User: The target is nitric oxide synthase from a Gammaproteobacteria bacterium, possibly just one domain of it, and the binder is a 67-residue minibinder.
Target sequence: MKYNTCEEYFMKYNSLSTFVSTLSEQQPMAITVRILVGTTTGNTQYVAEEAHFNLQQAGAQGEILQMDELDAKVFEPAAIYLVCMSTYGYGDVPANAKKLYESLVKDRPNLTGIRYGLVSLGDSSHAQTYCFGGRRFDQILTKLGARRVGEVLEHDASAGLMPEEFAAAWIGPWFALVRAEHAVAA
Starting binder: MPKYTAEEKLKILQDLYAEKEKLRKERRELFEKSGGNSYYYQDPELDEKYFAAMDKYSSAFSDLAKQ

Folding the sequences together gives this model.
């Protein structure tokens, strides 16, 4: 069982000096990660909250933005984006993601220099439309010049895994890729 | 804001983390009762408590790091 990994990670602070060092590492300028949430279910929110928690522990400045009020102007070079997206109906983006998605299609901004990760939620019992909401977003962002960091994380509602535990295992390795690319670009 | 020793900071964060983990285990129990299906274990009251526990830990961590 892997759900105890977070407890083991935290409990490895058996040494006061290790704890003090970890706490002090929160002083440097942080990478800003904006977590964008497109959802029709609570699963995407669980993923976003867990990602936010884990990113802050890794030293990032994290914030969660619901897609409801966003348009394509949300994408700024100073931030890194984590797109958390469910699939709605027969493969559509969720209703709260439609404004953002349609502004990308219509306005076609130049997203060169924008970096993002993608967590895509689906259900393999609906194989024809599995994770299509996330795929639509991945395709339009890439087409407009944004670059995906790392692999897409696909969560399957039918796989017997809690979405937040699945995301928690993925977010650390993903952010390490972000840090490595940030250091090279600097 | 009181100034804490390193041992006191660790204790504060350990206690908050334990509270967060207790709630996560309650959510896992709901998940298991739902037959392991991600769409059916949702409980808004427990969700609010869990998110609040994560926020309390993160805020305390940030505040204590500034000392």
């Amino acid at each position: 069982m892997k759900y105890n990994t977070c407890e083991e990670y935290f409990m490895k602070y058996n040494s006061l000096s290790t704890f003090v060092s970890t706490l002090s590492e929160q002083q440097p300028m942080a990478i800003t990660v904006r977590i964008l949430v497109g959802t029709t279910t609570g699963n995407t929110q669980y993923v976003a909250e867990e990602a936010h928690f884990n990113l802050q522990q890794a030293g990032a400045q994290g914030e969660i933005l619901q897609m409801d009020e966003l348009d394509a102007k949300v994408f700024e070079p100073a931030a890194i984006y984590l797109v958390c997206m469910s699939t709605y109906g027969y493969g559509d983006v969720p209703a709260n993601a439609k404004k953002l998605y349609e502004s990308l299609v219509k306005d076609r901004p130049n997203l060169t220099g924008i970096r993002y990760g993608l967590v895509s939620l689906g259900d393999s019992s609906h194989a024809q439309t599995y994770c299509f909401g996330g795929r639509r977003f991945d395709q339009i962002l890439t087409k407009l010049g944004a670059r995906r960091v790392g692999e897409v994380l696909e969560h399957d509602a039918s796989a017997g895994l809690m979405p937040e535990e699945f995301a928690a295992a993925w977010i650390g390795p993903w952010f390490a890729l972000v840090r490595a690319e940030h250091a090279v670009a600097a | 804001m009181p100034k804490y020793t390193a041992e006191e900071k660790l204790k504060i964060l350990q206690d908050l983390y334990a509270e967060k983990e207790k709630l996560r285990k309650e959510r896992r129990e709901l998940f298991e009762k739902s037959g392991g299906n991600s769409y059916y274990y949702q409980d808004p009251e427990l969700d609010e408590k869990y998110f609040a526990a994560m926020d309390k830990y993160s805020s305390a961590f940030s505040d204590l790091a500034k000392q």
The structures and the direction of every binding change here are computed, and no measurement has confirmed them. First trial: F31A/Y41F. In the computational model, does this pair tighten or loosen the complex?

Model: It loosens the complex, by a large margin, so the start remains the running best. F31, on helix 1, lies against the target's G160, L161 and M162. Y41, in the loop between the helices, rests on the target's Y46 and P163 and hydrogen-bonds to its E164. The model can't place the variant reliably, so its new contacts are unreadable. A likely reason is lost substance: alanine gives up the ring at 31, and phenylalanine gives up the hydroxyl at 41. The pair doesn't show which matters more.

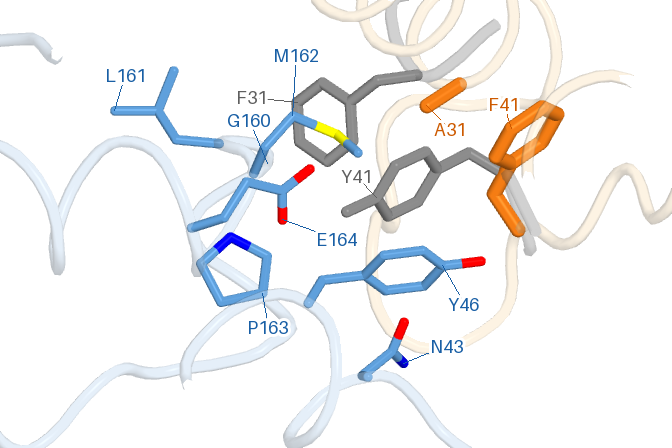
F31A and Y41F, with the old side chains in gray, the new ones in orange and target residues, including Y46, L161, M162 and E164, in blue. Here and below, any dashes link polar atoms that lie close in one sampled model; the text follows the consensus of the predictions, so the two can differ.

User: Next, E7Y/S38N/Y41M. Which direction does binding move?

Model: Downward, and far, in the prediction; the start stays. E7, early in helix 1, sits against the target's L16. S38, in the loop, touches the target's A157 and P163, and its backbone hydrogen-bonds to N43. Y41 has the contacts described before. In the variant the binder settles in a shifted pose, and none of the three new residues holds a steady contact. Methionine can't replace tyrosine's hydroxyl, which may contribute, but three swaps at once leave the blame shared.

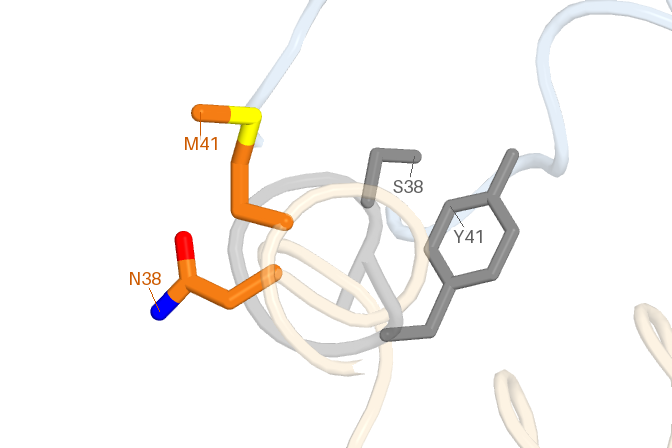
S38N and Y41M, with the old binder laid onto the new pose; no target residue is close enough to be drawn.

User: Now Y17L/K25A, both on helix 1. Would the binder hold the target more firmly?

Model: No, about as firmly as before, by prediction, so the start is kept. Y17 lies against the target's C6 and F53; L17 keeps F53 and loses C6. K25 touches nothing steadily, before or after. Nearby, R24 trades its salt bridge with the target's E165 for one with E50. Leucine is probably nonpolar enough to satisfy F53 without a ring.

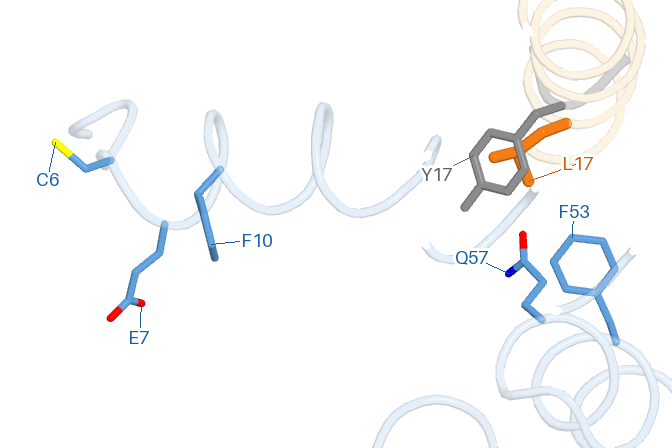
Y17L beside the target's C6, F10 and F53.

User: How should L10T/R27L be ranked against the running best?

Model: Below it, in the predicted ranking; the start stays. Both residues are on helix 1. L10 covers the target's F19, while T10 moves to L16 and V20. R27 rests on the target's Y46 and forms a salt bridge with E164; L27 only grazes Y46, M162 and E164. K9 also leaves F19. Leucine has no charge to offer an acid, a plausible cost, though L10T may share in it.

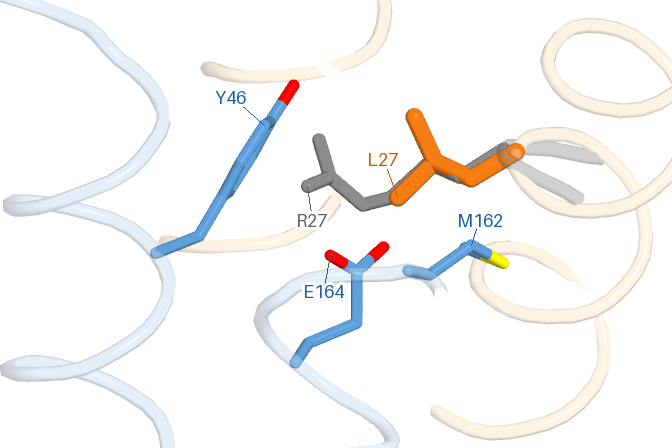
R27L beside the target's Y46, M162 and E164.

User: Is L13W/A65V worth synthesizing if the goal is tighter binding?

Model: Probably not; predicted binding looks unchanged, and the start carries on. L13, on helix 1, sits on the target's F19, and W13 keeps that contact and adds F10. A65, near the end of helix 2, touches the target's L23 and Q26, and its backbone hydrogen-bonds to Q27. V65 keeps the two contacts but not the hydrogen bond. The gain at 13 may offset the loss at 65, but the pair can't confirm that.

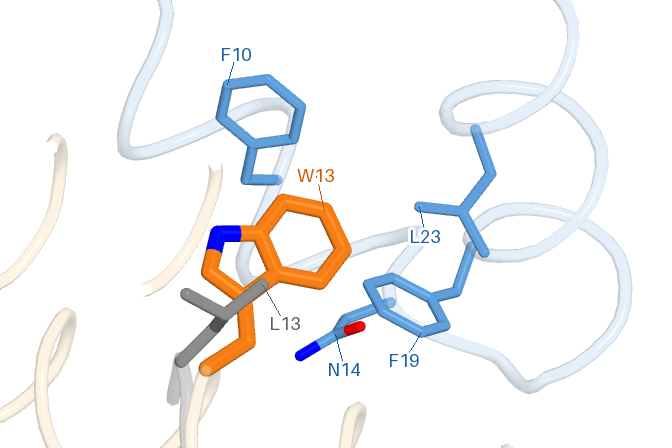
L13W beside the target's F10, F19 and L23.

User: Take G36L/N37D/F51P. Does it tighten or loosen the modelled complex?

Model: Neither; the modelled complex is about as tight as before, and the start is kept. G36 and N37 are loop residues with only light contact, G36 near the target's A157, G160 and L161, and N37 near A157. L36 loses its touch, while D37 presses closer to A157 but brings its negative charge near the target's D123. F51, on helix 2, lies against the target's Y46 and E49; P51 just brushes E49. On these contacts a loss would seem likelier, so they don't explain the level result.

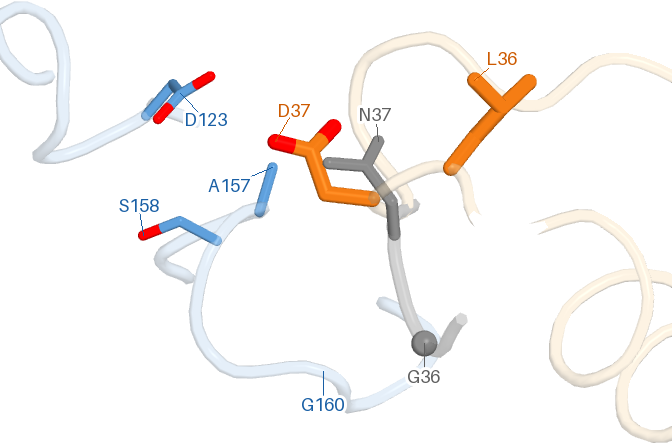
G36L and N37D beside the target's D123, A157, S158 and G160.

User: Which direction does binding move with Y17W/R28A?

Model: Sharply downward, as predicted, so the start stays. On helix 1, W17 keeps the target's F53 but loses C6, just as L17 did. R28 touches the target's M162 and forms a salt bridge with E165; A28 has only a faint contact with M162. Losing a positive charge opposite an acid is a reasonable suspect, but the tryptophan came along with it and can't be cleared.

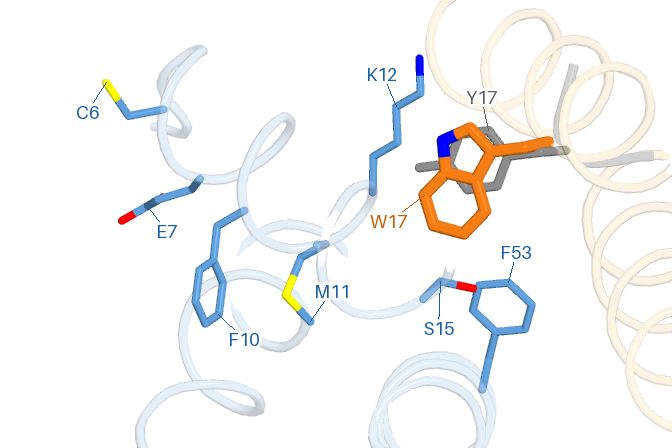
Y17W beside the target's C6, F10, M11 and F53.

User: Had Q14F/F31Y been chosen, would the binder hold on more firmly?

Model: No, less firmly, the model predicts; the start remains. Both positions are on helix 1. F14 stays against the target's F10, as Q14 did. Y31 keeps F31's contacts with the target's G160, L161 and M162, and its side chain adds hydrogen bonds to the backbone of G160 and L161. That reads like an improvement, so the contacts don't explain the drop.

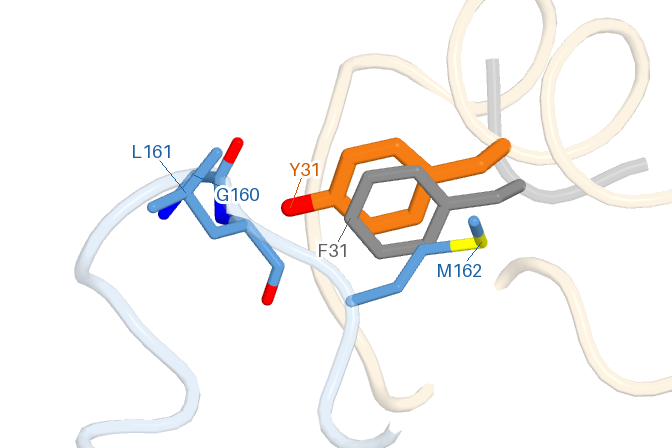
F31Y beside the target's G160, L161 and M162.

User: And R24Y/S59K, against the running best?

Model: Above it, by prediction, so both swaps are carried forward. R24, on helix 1, has a salt bridge with the target's E165. Y24 gives up that charge pairing, yet it hydrogen-bonds to E165 and lies against both E165 and M162. S59, on helix 2, has no steady contact, and neither does K59. Tyrosine probably suits this spot because it offers a ring to M162 and a hydroxyl to the acid, though S59K hasn't been separated from it.

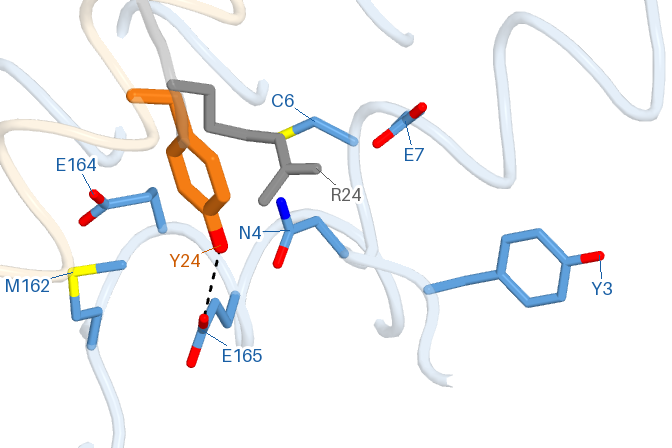
R24Y beside the target's M162, E164 and E165.

User: On that new running best, is E26K/A53H/S62D worth synthesizing for tighter binding?

Model: Yes, likely worth it: predicted binding improves again, and all three swaps are carried forward. K26 on helix 1 and H53 on helix 2 have no steady contact, like the residues they replace. S62, on helix 2, only skims the target's Q56, whereas D62 hydrogen-bonds to it. K20 also gains a salt bridge with the target's E50 and a contact with F53. The polar pairing of D62 with Q56 is the clearest local gain, but the trial doesn't isolate it.

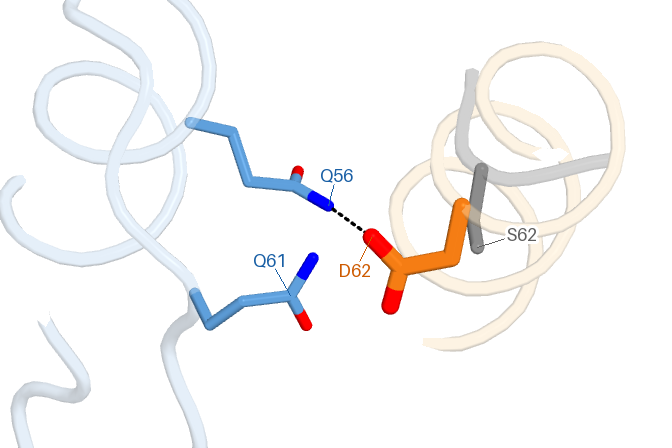
S62D beside the target's Q56 and Q61.

User: Next, K3E/S38A/Y39D. Tighter or looser?

Model: Neither; the modelled complex holds about equally well, and the running best stands. K3, near the start of the chain, has no steady contact in either form. In the loop, A38 keeps the backbone hydrogen bond to the target's N43 and the contact with P163, and it adds a backbone hydrogen bond with A157. Y39 touches the target's D123 and A157; D39 keeps A157 but puts like charge near D123. That repulsion may be offset by the gain at 38.

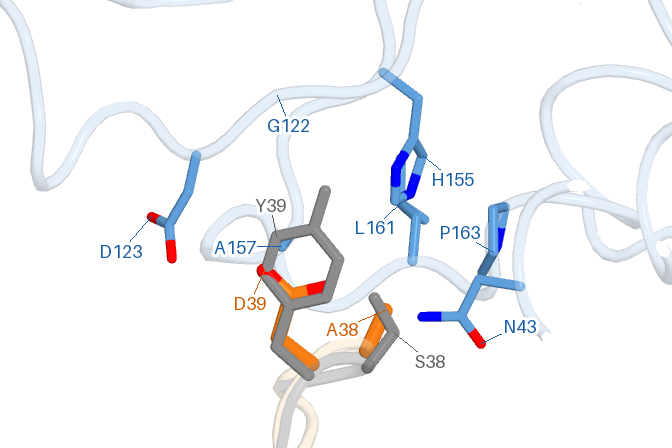
S38A and Y39D beside the target's N43, D123, A157 and P163.

User: Which way does binding move with Y39D/Y50H?

Model: Downward, by a large predicted margin, so the running best is unchanged. D39 again keeps the target's A157 and sits near D123. H50, on helix 2, still touches the target's Y46, as Y50 did. But the pose shifts, and K9, L10 and L13 all come away from the target's F19. Y39D was tolerated in the previous trial, in other company, so suspicion leans toward Y50H. The local contacts don't show why histidine would do this.

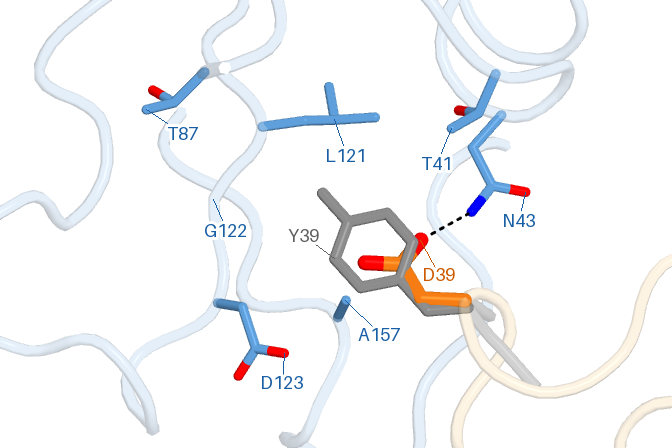
Y39D beside the target's N43, T87, D123 and A157.

User: Would D62H/A65V hold the target more firmly?

Model: No, less firmly, according to the prediction; the running best stays. Both are on helix 2. H62 loses D62's hydrogen bond to the target's Q56. V65 loses the contact with Q26 and the backbone hydrogen bond to Q27, and merely grazes H52. Farther off, K20 leaves the target's F53. Losing the acid's polar partner is a fair explanation, especially as A65V came out level in its earlier pairing, but that was on a different background.

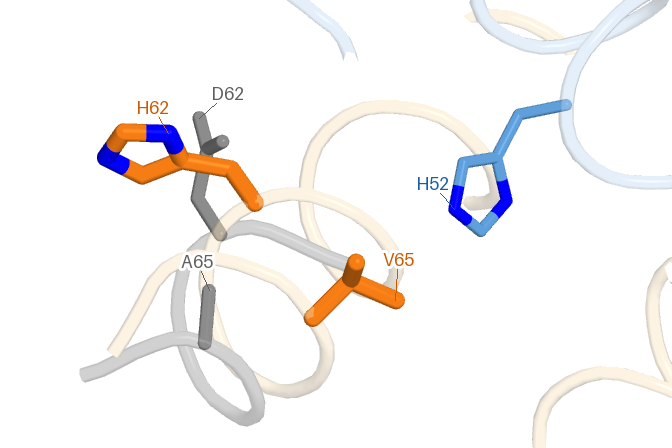
D62H and A65V, with the old binder laid onto the new pose, beside the target's H52.

User: How does L46Q/A65S rank?

Model: Far below the running best in the prediction, so nothing changes. L46, at the start of helix 2, makes only slight contact with the target's Y46, and A65 has the contacts just described. The model gives no dependable placement for the variant, so what Q46 and S65 do is unknown. Both swaps add polarity where the side chain was nonpolar, which may hurt, but the contacts can't settle it.

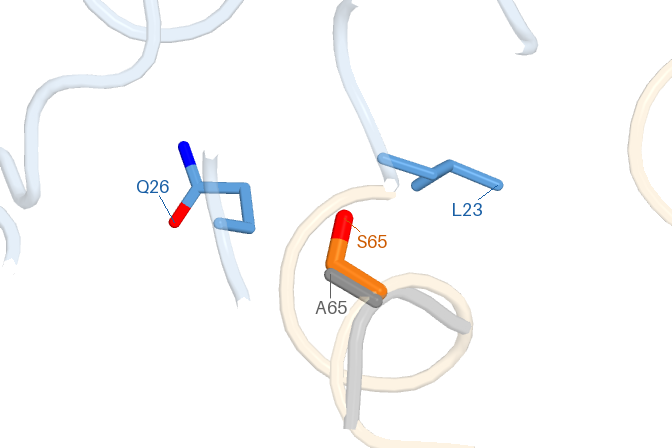
A65S, with the variant laid onto the earlier design's pose, beside the target's L23 and Q26.

User: Is Y17L/Y24L/S38A worth making for tighter binding?

Model: Probably not; predicted binding looks unchanged, and the running best stays. L17 keeps the target's F53, and A38 again adds its backbone hydrogen bond with A157. Y24 touches the target's M162, E164 and E165 and hydrogen-bonds to both acids; L24 drops all of that and rests on Y46 instead. Leucine can't make those hydrogen bonds, so a loss might be expected. Perhaps the new contacts compensate.

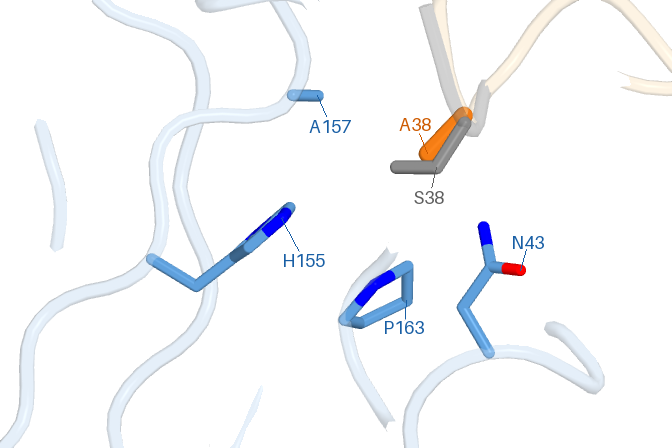
S38A beside the target's N43, H155, A157 and P163.

User: Now R27V/S58D. Does it tighten or loosen the complex?

Model: It loosens the modelled complex greatly, and the running best is kept. R27 hydrogen-bonds to the target's N43, forms a salt bridge with E164, and lies against Y46, M162 and E164. S58, on helix 2, hydrogen-bonds to the target's Q56 through its backbone. The variant has no trustworthy placement. Valine is short and uncharged, so it can't replace the salt bridge, a likely cause, though S58D may add to it.

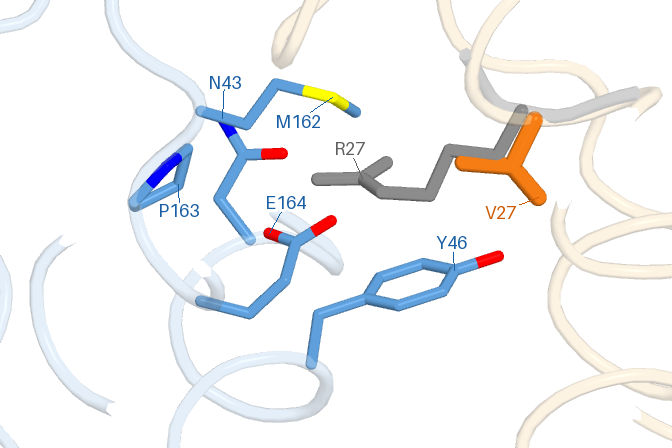
R27V, with the variant laid onto the earlier design's pose, beside the target's N43, Y46, M162 and E164.

User: Which direction for S38A/Y39D/Y50H?

Model: Downward again, and far, by prediction; the running best stands. The pose shifts, and A38 and D39 lose all steady contact with the target. H50 keeps the target's Y46 and even gains a hydrogen bond to N43. S38A and Y39D came out level alongside K3E, so Y50H is again the likelier culprit. That comparison is close but not clean, because K3E is absent here.

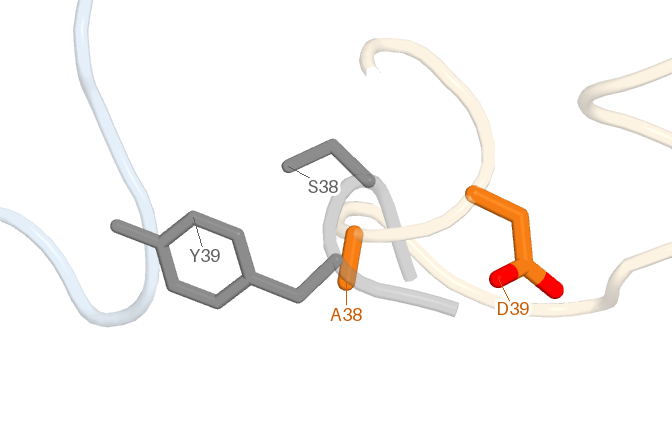
S38A and Y39D, with the old binder laid onto the new pose; no target residue is close enough to be drawn.

User: And K9L/D47E: would the binder hold on more firmly?

Model: No, less firmly, in the prediction, so the running best is retained. K9, on helix 1, lies against the target's F19 and L23, and L9 has no steady contact. D47, on helix 2, touches the target's Y46 and hydrogen-bonds to it; E47 keeps only the touch. Y24 also loses its hydrogen bonds to E164 and E165. Glutamate keeps the charge but is longer, which may not suit Y46. The two swaps aren't separated.

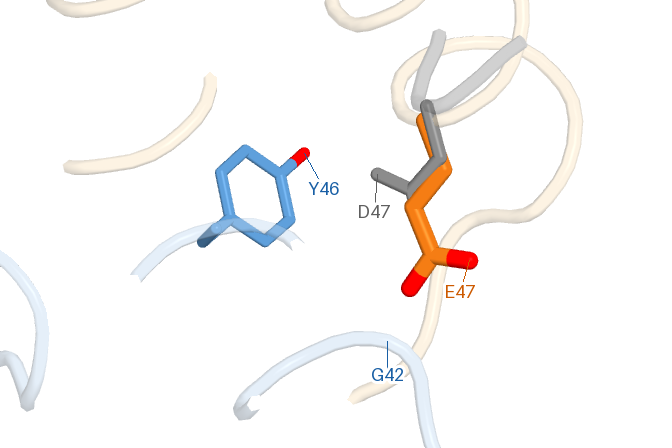
D47E beside the target's G42 and Y46.

User: Which design is best overall, and what does this target want from a binder?

Model: The best is the start plus R24Y/S59K and E26K/A53H/S62D, predicted to bind far more tightly than the start.
Final sequence: MPKYTAEEKLKILQDLYAEKEKLYKKRRELFEKSGGNSYYYQDPELDEKYFAHMDKYSKAFDDLAKQ

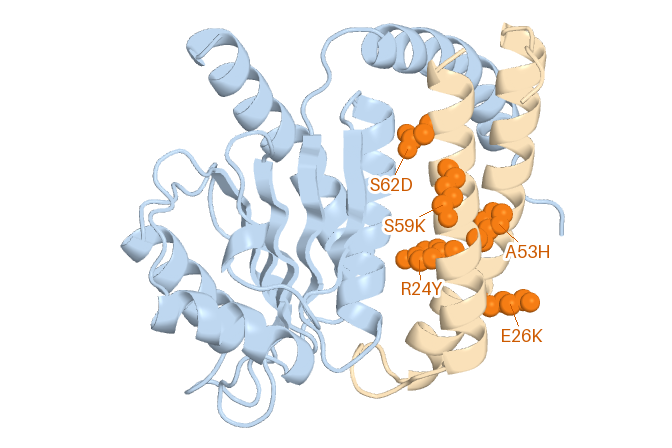
The whole final complex, with the target in pale blue, the binder in pale orange and the side chains that differ from the start as orange spheres.

On helix 1, the predictions favor nonpolar side chains at 10 and 13 over the target's F19, and one at 17 over F53, where leucine does about as well as tyrosine. They favor arginine at 27 and 28, facing the acids E164 and E165: every trial that removed either one lost ground, always with a partner swap. Tyrosine at 24 came with a gain, though leucine there was tolerated once in mixed company. Phenylalanine at 31 looks worth keeping, since both trials that changed it fell.

In the loop, Y41 deserves the same caution, while S38A is tolerated when Y50 is left alone. On helix 2, the predictions favor tyrosine at 50 and aspartate at 62, near the target's Q56. Aspartate at 47 and alanine at 65 are sensible defaults on weaker evidence, as A65V was level once and worse once.

What to avoid, then, is trimming the arginines that face the acids, or changing Y50. Contact lists also have limits: F31Y seemed to gain hydrogen bonds in a trial that fell, and F51P lost contacts in one that held level.